The site on this bacterial ABC transporter domain-containing protein posed a problem of mixed chemistry. Leucines and tyrosines lay among acidic and basic side chains and exposed backbone, so a binder had to cover greasy surface without stranding the polar groups beside it.

Target sequence: MIAQVDNLGHRFDQGWLFRHVAFDLNSGDRLLIQGRNGSGKSTLLKCLVGLMIPREGTFVVPEAIGYAALDQNLYPALNAIEHLELSADLRNCDPKSEALLTQVGLADQANKPCRTFSTGMRSRLKIALALQQNPSLLILDEPTAALDQSGRDLINSIMEVFPGAVIYASNDEADARWATHALTL

The starting design, a 68-residue minibinder: MNIDEVFEVFFPDLRDNLKDQIEEYLKEKGIKKNIDEFSLEELLELGKEIIKKKVKKKLKKRKKKKKQ

Predicted complex (target, then binder):
Amino acid sequence: MIAQVDNLGHRFDQGWLFRHVAFDLNSGDRLLIQGRNGSGKSTLLKCLVGLMIPREGTFVVPEAIGYAALDQNLYPALNAIEHLELSADLRNCDPKSEALLTQVGLADQANKPCRTFSTGMRSRLKIALALQQNPSLLILDEPTAALDQSGRDLINSIMEVFPGAVIYASNDEADARWATHALTL
Amino acid sequence: MNIDEVFEVFFPDLRDNLKDQIEEYLKEKGIKKNIDEFSLEELLELGKEIIKKKVKKKLKKRKKKKKQ
């Protein structure tokens, strides 16, 4: 059992965004979260990573979670190595900078400030940061939305070989190919 | 982009990974309040301040090294 979610719901002043979300995940599971923009996919993921408190329900997730989202921003003046070192310092773990940057295809740009990165390069660094702590759970918000084919191949490789569980939100119909389970909000 | 907007890259397990650093920060500030008495919003803001300080320190070190 990697994750367990029971009766999860979240509400804003104008009403419920989602309710009665429930699922269990084991190693190897790939849970696809579907729904229109504004249906609460990102909010659900933020609840699970601890950035928001849900209005109702309970969940159990691992201590270490890898989280990557398209709307995250990087520090523009820091380079990729500096991001990984800062993250490792905050998490008290091995930065693994060279191995992670090789894995995500950023080794040649490791010392360039992130202000010079393309959207695809930023997404690759976010994936490296998400993998750094060797998590048993990855939570990926629209992981393919801004990627070219080589970036989509990276996500495909992760979906094929990552030993833990993955929760991912996507509206791209092609991304359903990875799912072992799906949930529509 | 300001530092507050990039916080989420480093956050997902704040309570477990930053707890000691938040407690140290509170001690430095002379705040006697127990970490368990803080709301999630308050803990997120404390985490942002800690990260902001570390980013500034990295940038300051880089500038000193370049000038030598």

All structures and changes in binding described here were computed, and none was measured. The binder met the target mainly through its first and third helices. Mutations always refer to the binder, and target residues are identified as such.

## Mutant 1: Val6Thr, Phe11Ile and Leu44Ser

In the first helix, Val6 lay against target Asn73, Leu74 and Tyr75, and Phe11 against target Gly50 and Leu51. Leu44, in the third helix, only grazed that same Leu51. In the triple mutant, predicted recognition of the target was essentially intact, and the starting design was retained.

None of the new side chains held a steady contact, and binder Glu8 lost its salt bridge to target Lys46. Binder Leu59 picked up target Ala77, but the contacts did not really explain why so much loss was tolerated.

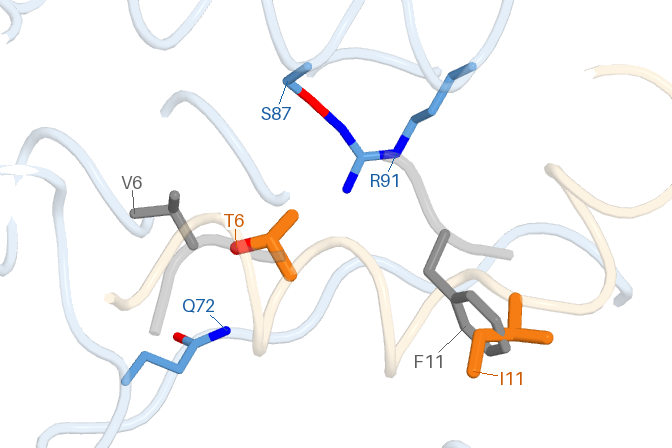
Val6Thr and Phe11Ile near target Gln72, Ser87 and Arg91, with the old binder laid onto the new pose, old side chains gray, new ones orange and target residues blue. The close-ups each come from a single predicted structure, whose polar contacts are dashed; only those that persist from model to model count as bonds in the text.

## Mutant 2: Lys66Phe

Lys66, near the end of the third helix, had no stable partner on the target. Once phenylalanine was introduced, the modelled interaction persisted much as before, and the mutation was set aside. The ring found no partner either, which suggested that this position lay outside the interface.

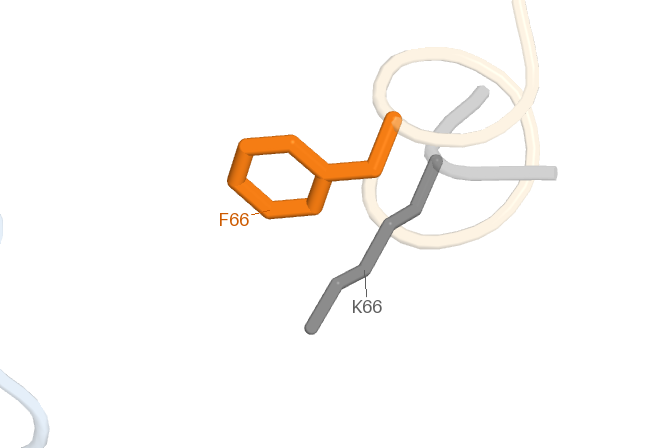
Lys66Phe, with no target residue close enough to be drawn.

## Mutant 3: Ile3Val and Phe11Tyr

Ile3 rested on target Tyr75, and Phe11 on the target's Gly50–Leu51 loop. The predicted affinity was about the same, so the starting design stayed.

Tyr11 kept the loop contacts, reached target Val49 and hydrogen-bonded to the backbone of target Gly50. The shorter Val3 lost hold of the target. A gain and a loss may have cancelled, though the pair could not establish that.

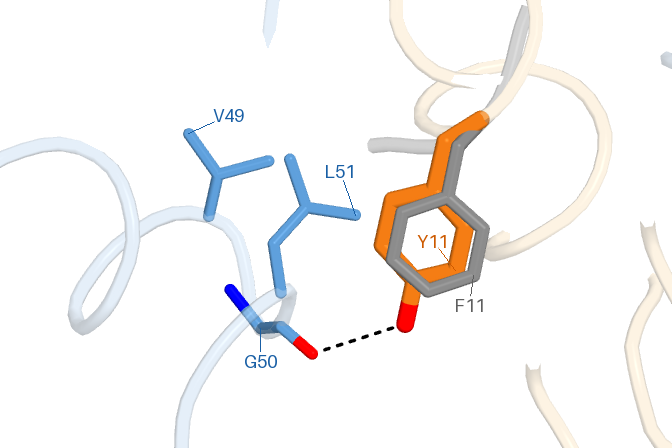
Phe11Tyr with target Val49, Gly50 and Leu51.

## Mutant 4: Phe11Tyr and Lys58Ile

Here the same loop mutation was paired with one in the third helix, where Lys58 leaned on target Glu82 and Leu86 and formed a salt bridge with target Glu85. Against the starting design, this mutant was predicted to bind better, and it became the best design so far.

Tyr11 repeated its backbone hydrogen bond. Ile58 gave up the salt bridge but stayed against target Glu82, while binder Asp16 gained a salt bridge to target Arg91. Tyrosine plausibly suited the loop by offering both a ring and a hydroxyl, but neither mutation was tested alone.

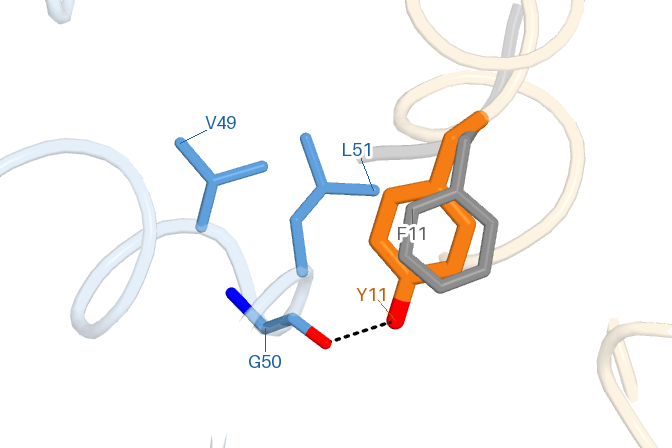
Phe11Tyr beside target Val49, Gly50 and Leu51.

## Mutant 5: Leu59Phe

Leu59, in the third helix, made only glancing contact with target Leu78. With phenylalanine there, computed recognition was about the same, and leucine was kept. The ring spread over target Tyr75, Ala77 and Leu78, but covering more of this loop apparently added little.

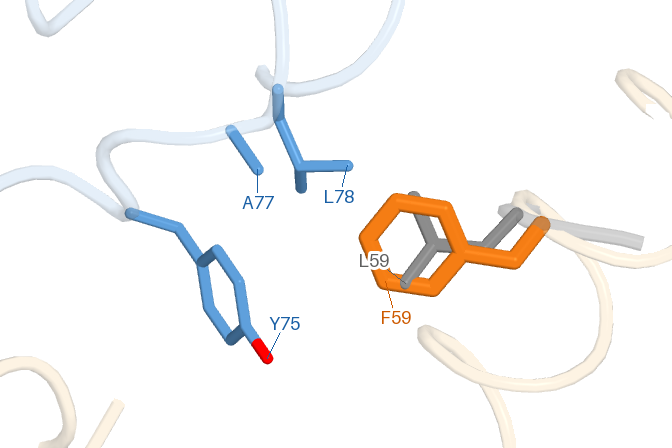
Leu59Phe with target Tyr75, Ala77 and Leu78.

## Mutant 6: Val9Phe and Val55Ile

Val9 touched target Gln72, and Val55 sat on target Tyr75 and Leu78. After both were enlarged, the predicted interaction was largely unaltered, and neither mutation was carried forward.

Phe9 extended to target Leu74, Lys126 and Leu129, and Ile55 added target Leu86. However, binder Glu8 lost its hydrogen bond to the backbone of target Gln72, so fitting the extra bulk may have cost as much as it returned.

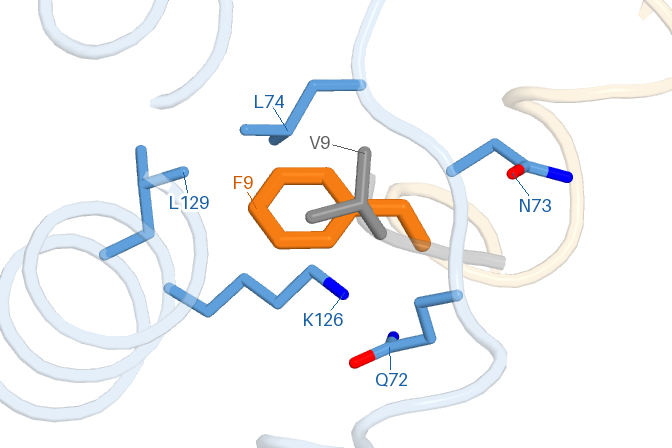
Val9Phe with target Gln72, Asn73, Leu74, Lys126 and Leu129.

## Mutant 7: Gln21Asn

From the second helix, Gln21 hydrogen-bonded to the backbone of target Leu90. With asparagine, the predicted affinity improved, making this the best design so far.

Asn21 preserved the hydrogen bond and also nestled against that leucine. Being one methylene shorter, it may have presented the same amide with less flexibility to surrender on binding.

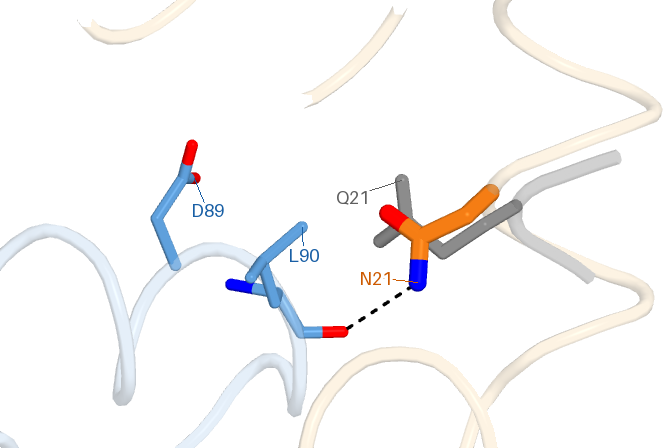
Gln21Asn with target Asp89 and Leu90.

## Mutant 8: Phe7Leu and Ile58Thr

Phe7 had no lasting target contact, whereas Ile58 now lay on target Leu78 and Glu82. Compared with the best design so far, the mutant was expected to bind worse and was dropped.

Leu7 stayed clear of the target and Thr58 kept both partners, yet binder Tyr11 lost its backbone hydrogen bond. Phe7 may have braced the first helix, or threonine may have been too polar beside target Leu78.

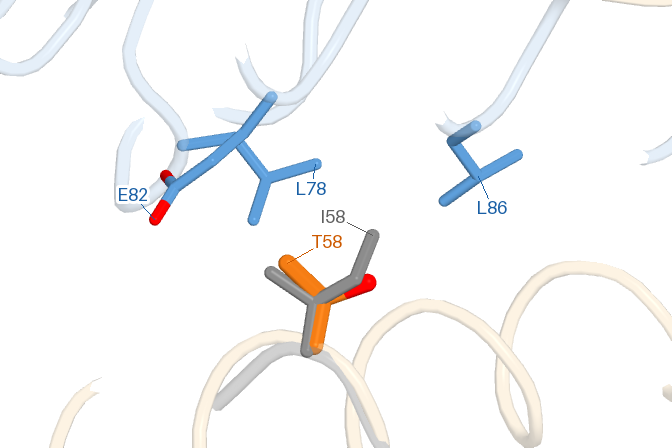
Ile58Thr with target Leu78, Glu82 and Leu86.

## Mutant 9: Val6Ile, Leu14Lys and Asn21Gln

Val6 contacted target Asn73 and Tyr75, Leu14 brushed target Leu90, and Asn21 held the backbone of that leucine. In this mutant, predicted recognition was poorer, and all three mutations were discarded.

The binder shifted and Glu8 lost its salt bridge. Ile6 retained only target Tyr75, and Lys14 merely skimmed target Val49 and Glu63. Undoing Gln21Asn probably contributed, although Gln21 both hydrogen-bonded to and rested on target Leu90 here, so contacts alone did not distinguish the two amides.

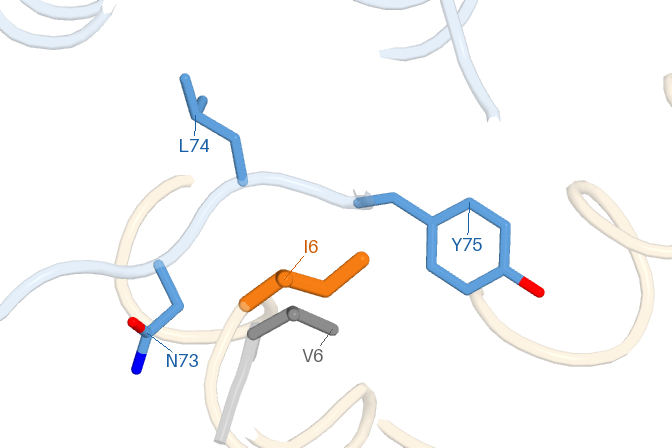
Val6Ile with target Asn73, Leu74 and Tyr75.

## Mutant 10: Phe7Met and Phe10Tyr

Phe7 stood away from the target, while Phe10 sat against the target helix bearing His83, Leu86 and Leu90. Once both mutations were introduced, the modelled interaction weakened, so the phenylalanines stayed.

Tyr10 hydrogen-bonded to target His83 but left target Leu90, and Met7 scarcely reached target Tyr75. The binder moved, breaking the Glu8 salt bridge and the Tyr11 hydrogen bond. The hydroxyl may have pulled the ring off its hydrophobic seat. Still, that Tyr11 bond had vanished both times Phe7 was replaced, so position 7 was also suspect.

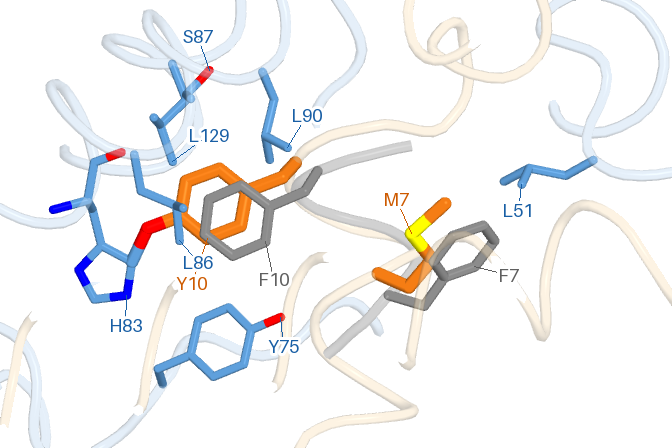
Phe10Tyr and Phe7Met with target Leu51, Tyr75, His83, Leu86, Ser87, Leu90 and Leu129.

## Mutant 11: Asp13Glu and Asp16Gly

Both aspartates, late in the first helix, formed salt bridges with target Arg91. Asp13 also hydrogen-bonded to target Ser87, while Asp16 touched target Ala64 and lay near the like charge of target Glu63. The predicted affinity was severely compromised, and the mutant was rejected.

Glu13 made only faint contact with its former partners, and both salt bridges disappeared. Keeping the charge at position 13 was not enough in this pair, perhaps because the longer side chain misplaced it. Glycine could also have loosened the helix end.

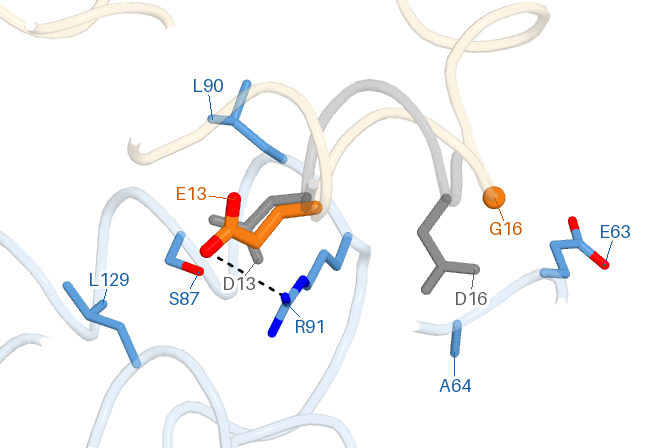
Asp13Glu and Asp16Gly with target Glu63, Ala64, Ser87, Leu90, Arg91 and Leu129.

## Mutant 12: Asp16Val

This time Asp16, between target Arg91 and Glu63, was changed alone. The mutant was predicted to bind worse than the best design so far, so aspartate remained.

Val16 still touched target Ala64 but could not pair with the arginine. The salt bridge seemed to be worth more than relief from the nearby negative charge.

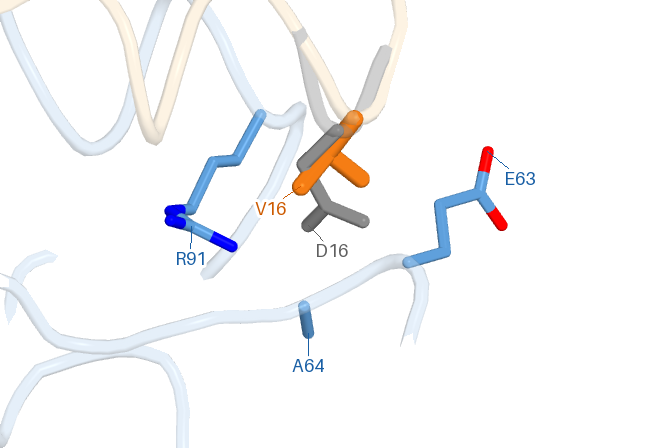
Asp16Val with target Glu63, Ala64 and Arg91.

## Mutant 13: Val9Leu, Leu40Arg and Lys66Phe

Val9 touched target Gln72, Leu40 in the third helix grazed target Ile53, and Lys66 had no steady partner. Computed recognition of the target was better, and all three mutations entered the best design so far.

Leu9 reached target Leu74 and Leu129 without costing binder Glu8 its backbone hydrogen bond, as had happened in the Phe9 mutant. Arg40 lay along target Ile53 and hydrogen-bonded to the backbone of target Gly50. Phe66 again made no steady contact and had been neutral alone, so the gain probably came from position 9, position 40 or both.

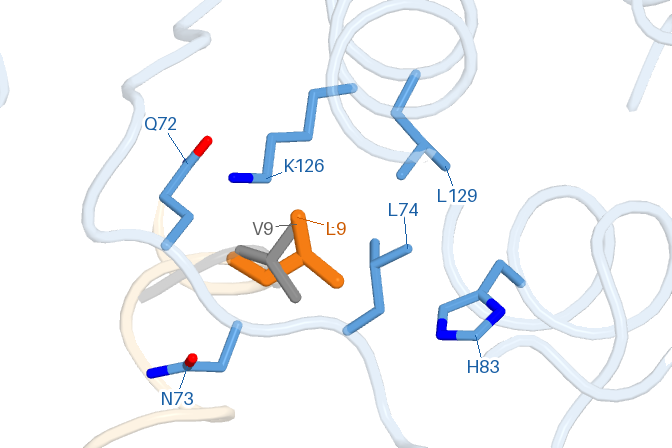
Val9Leu with target Gln72, Asn73, Leu74, His83, Lys126 and Leu129.

## Mutant 14: Leu14Asn and Asp16Ile

Leu14 now rested on target Leu90, and Asp16 still paired with target Arg91. With both replaced, the predicted interaction weakened sharply, and the mutant was abandoned.

Neither new residue held on to the target, the binder shifted, and Glu8 lost its salt bridge. Removing a hydrophobic contact probably compounded the loss of the aspartate.

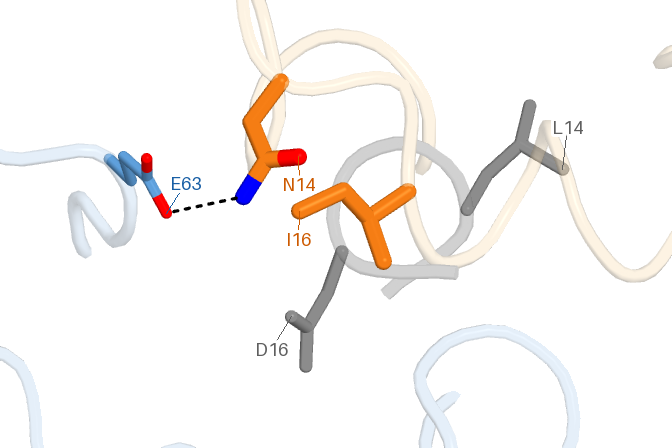
Asp16Ile and Leu14Asn near target Glu63, with the old binder laid onto the new pose.

## Mutant 15: Asp13Val, Asn21Val and Arg62Pro

Asp13 engaged target Ser87 and Arg91, and Asn21 the backbone of target Leu90. Arg62, in the third helix, formed a salt bridge with target Glu82 and a hydrogen bond to the backbone of target Ala77. The expected affinity fell steeply, and none of the mutations was kept.

Val13 still lay against target Leu90 and Arg91, Val21 hardly reached the target, and Pro62 lost contact. All these polar interactions were gone and proline may have disrupted its helix, so no single mutation could be blamed.

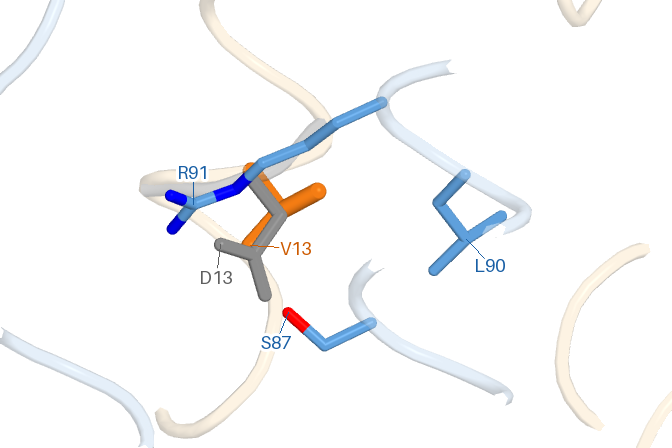
Asp13Val with target Ser87, Leu90 and Arg91.

## What the target asked of a binder

The best design overall was mutant 13, carrying Val9Leu, Phe11Tyr, Gln21Asn, Leu40Arg, Lys58Ile and Lys66Phe. It was predicted to bind far better than the start, with a confidently modelled interface.

Final sequence: MNIDEVFELFYPDLRDNLKDNIEEYLKEKGIKKNIDEFSREELLELGKEIIKKKVKKILKKRKKKFKQ

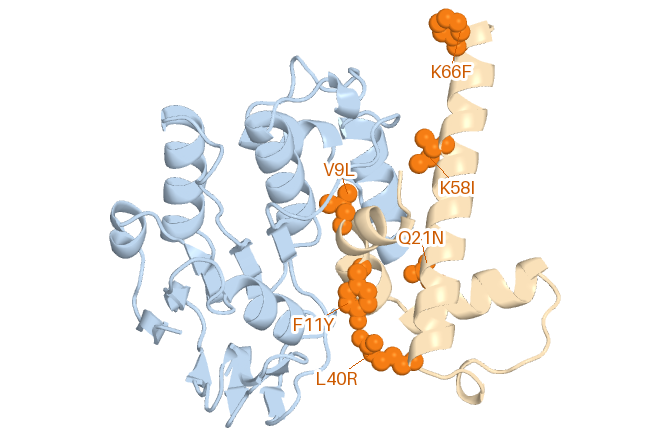
The final complex, with the target pale blue, the binder pale orange and side chains that differ from the start as orange spheres.

The predictions favored a hydrophobic center, with binder Leu9 reaching target Leu74 and Leu129, Phe10 and Leu14 on target Leu90, and Val55 and Ile58 on target Leu78. Around it they favored side chains that hydrogen-bonded to exposed target backbone: Tyr11 and Arg40 at Gly50, and Asn21 at Leu90. They also favored short acids at binder positions 13 and 16 facing target Arg91, with binder Arg62 left paired to target Glu82. Single mutations supported Asn21 and Asp16, while the other preferences rested on combined changes and modelled contacts.

The main thing to avoid was disturbing the aspartate pair. Mutants that replaced Phe7 or added polarity at positions 10 or 14 also had poorer predicted binding, although each carried other changes. Aromatic rings introduced alone at positions 59 and 66 brought no predicted benefit.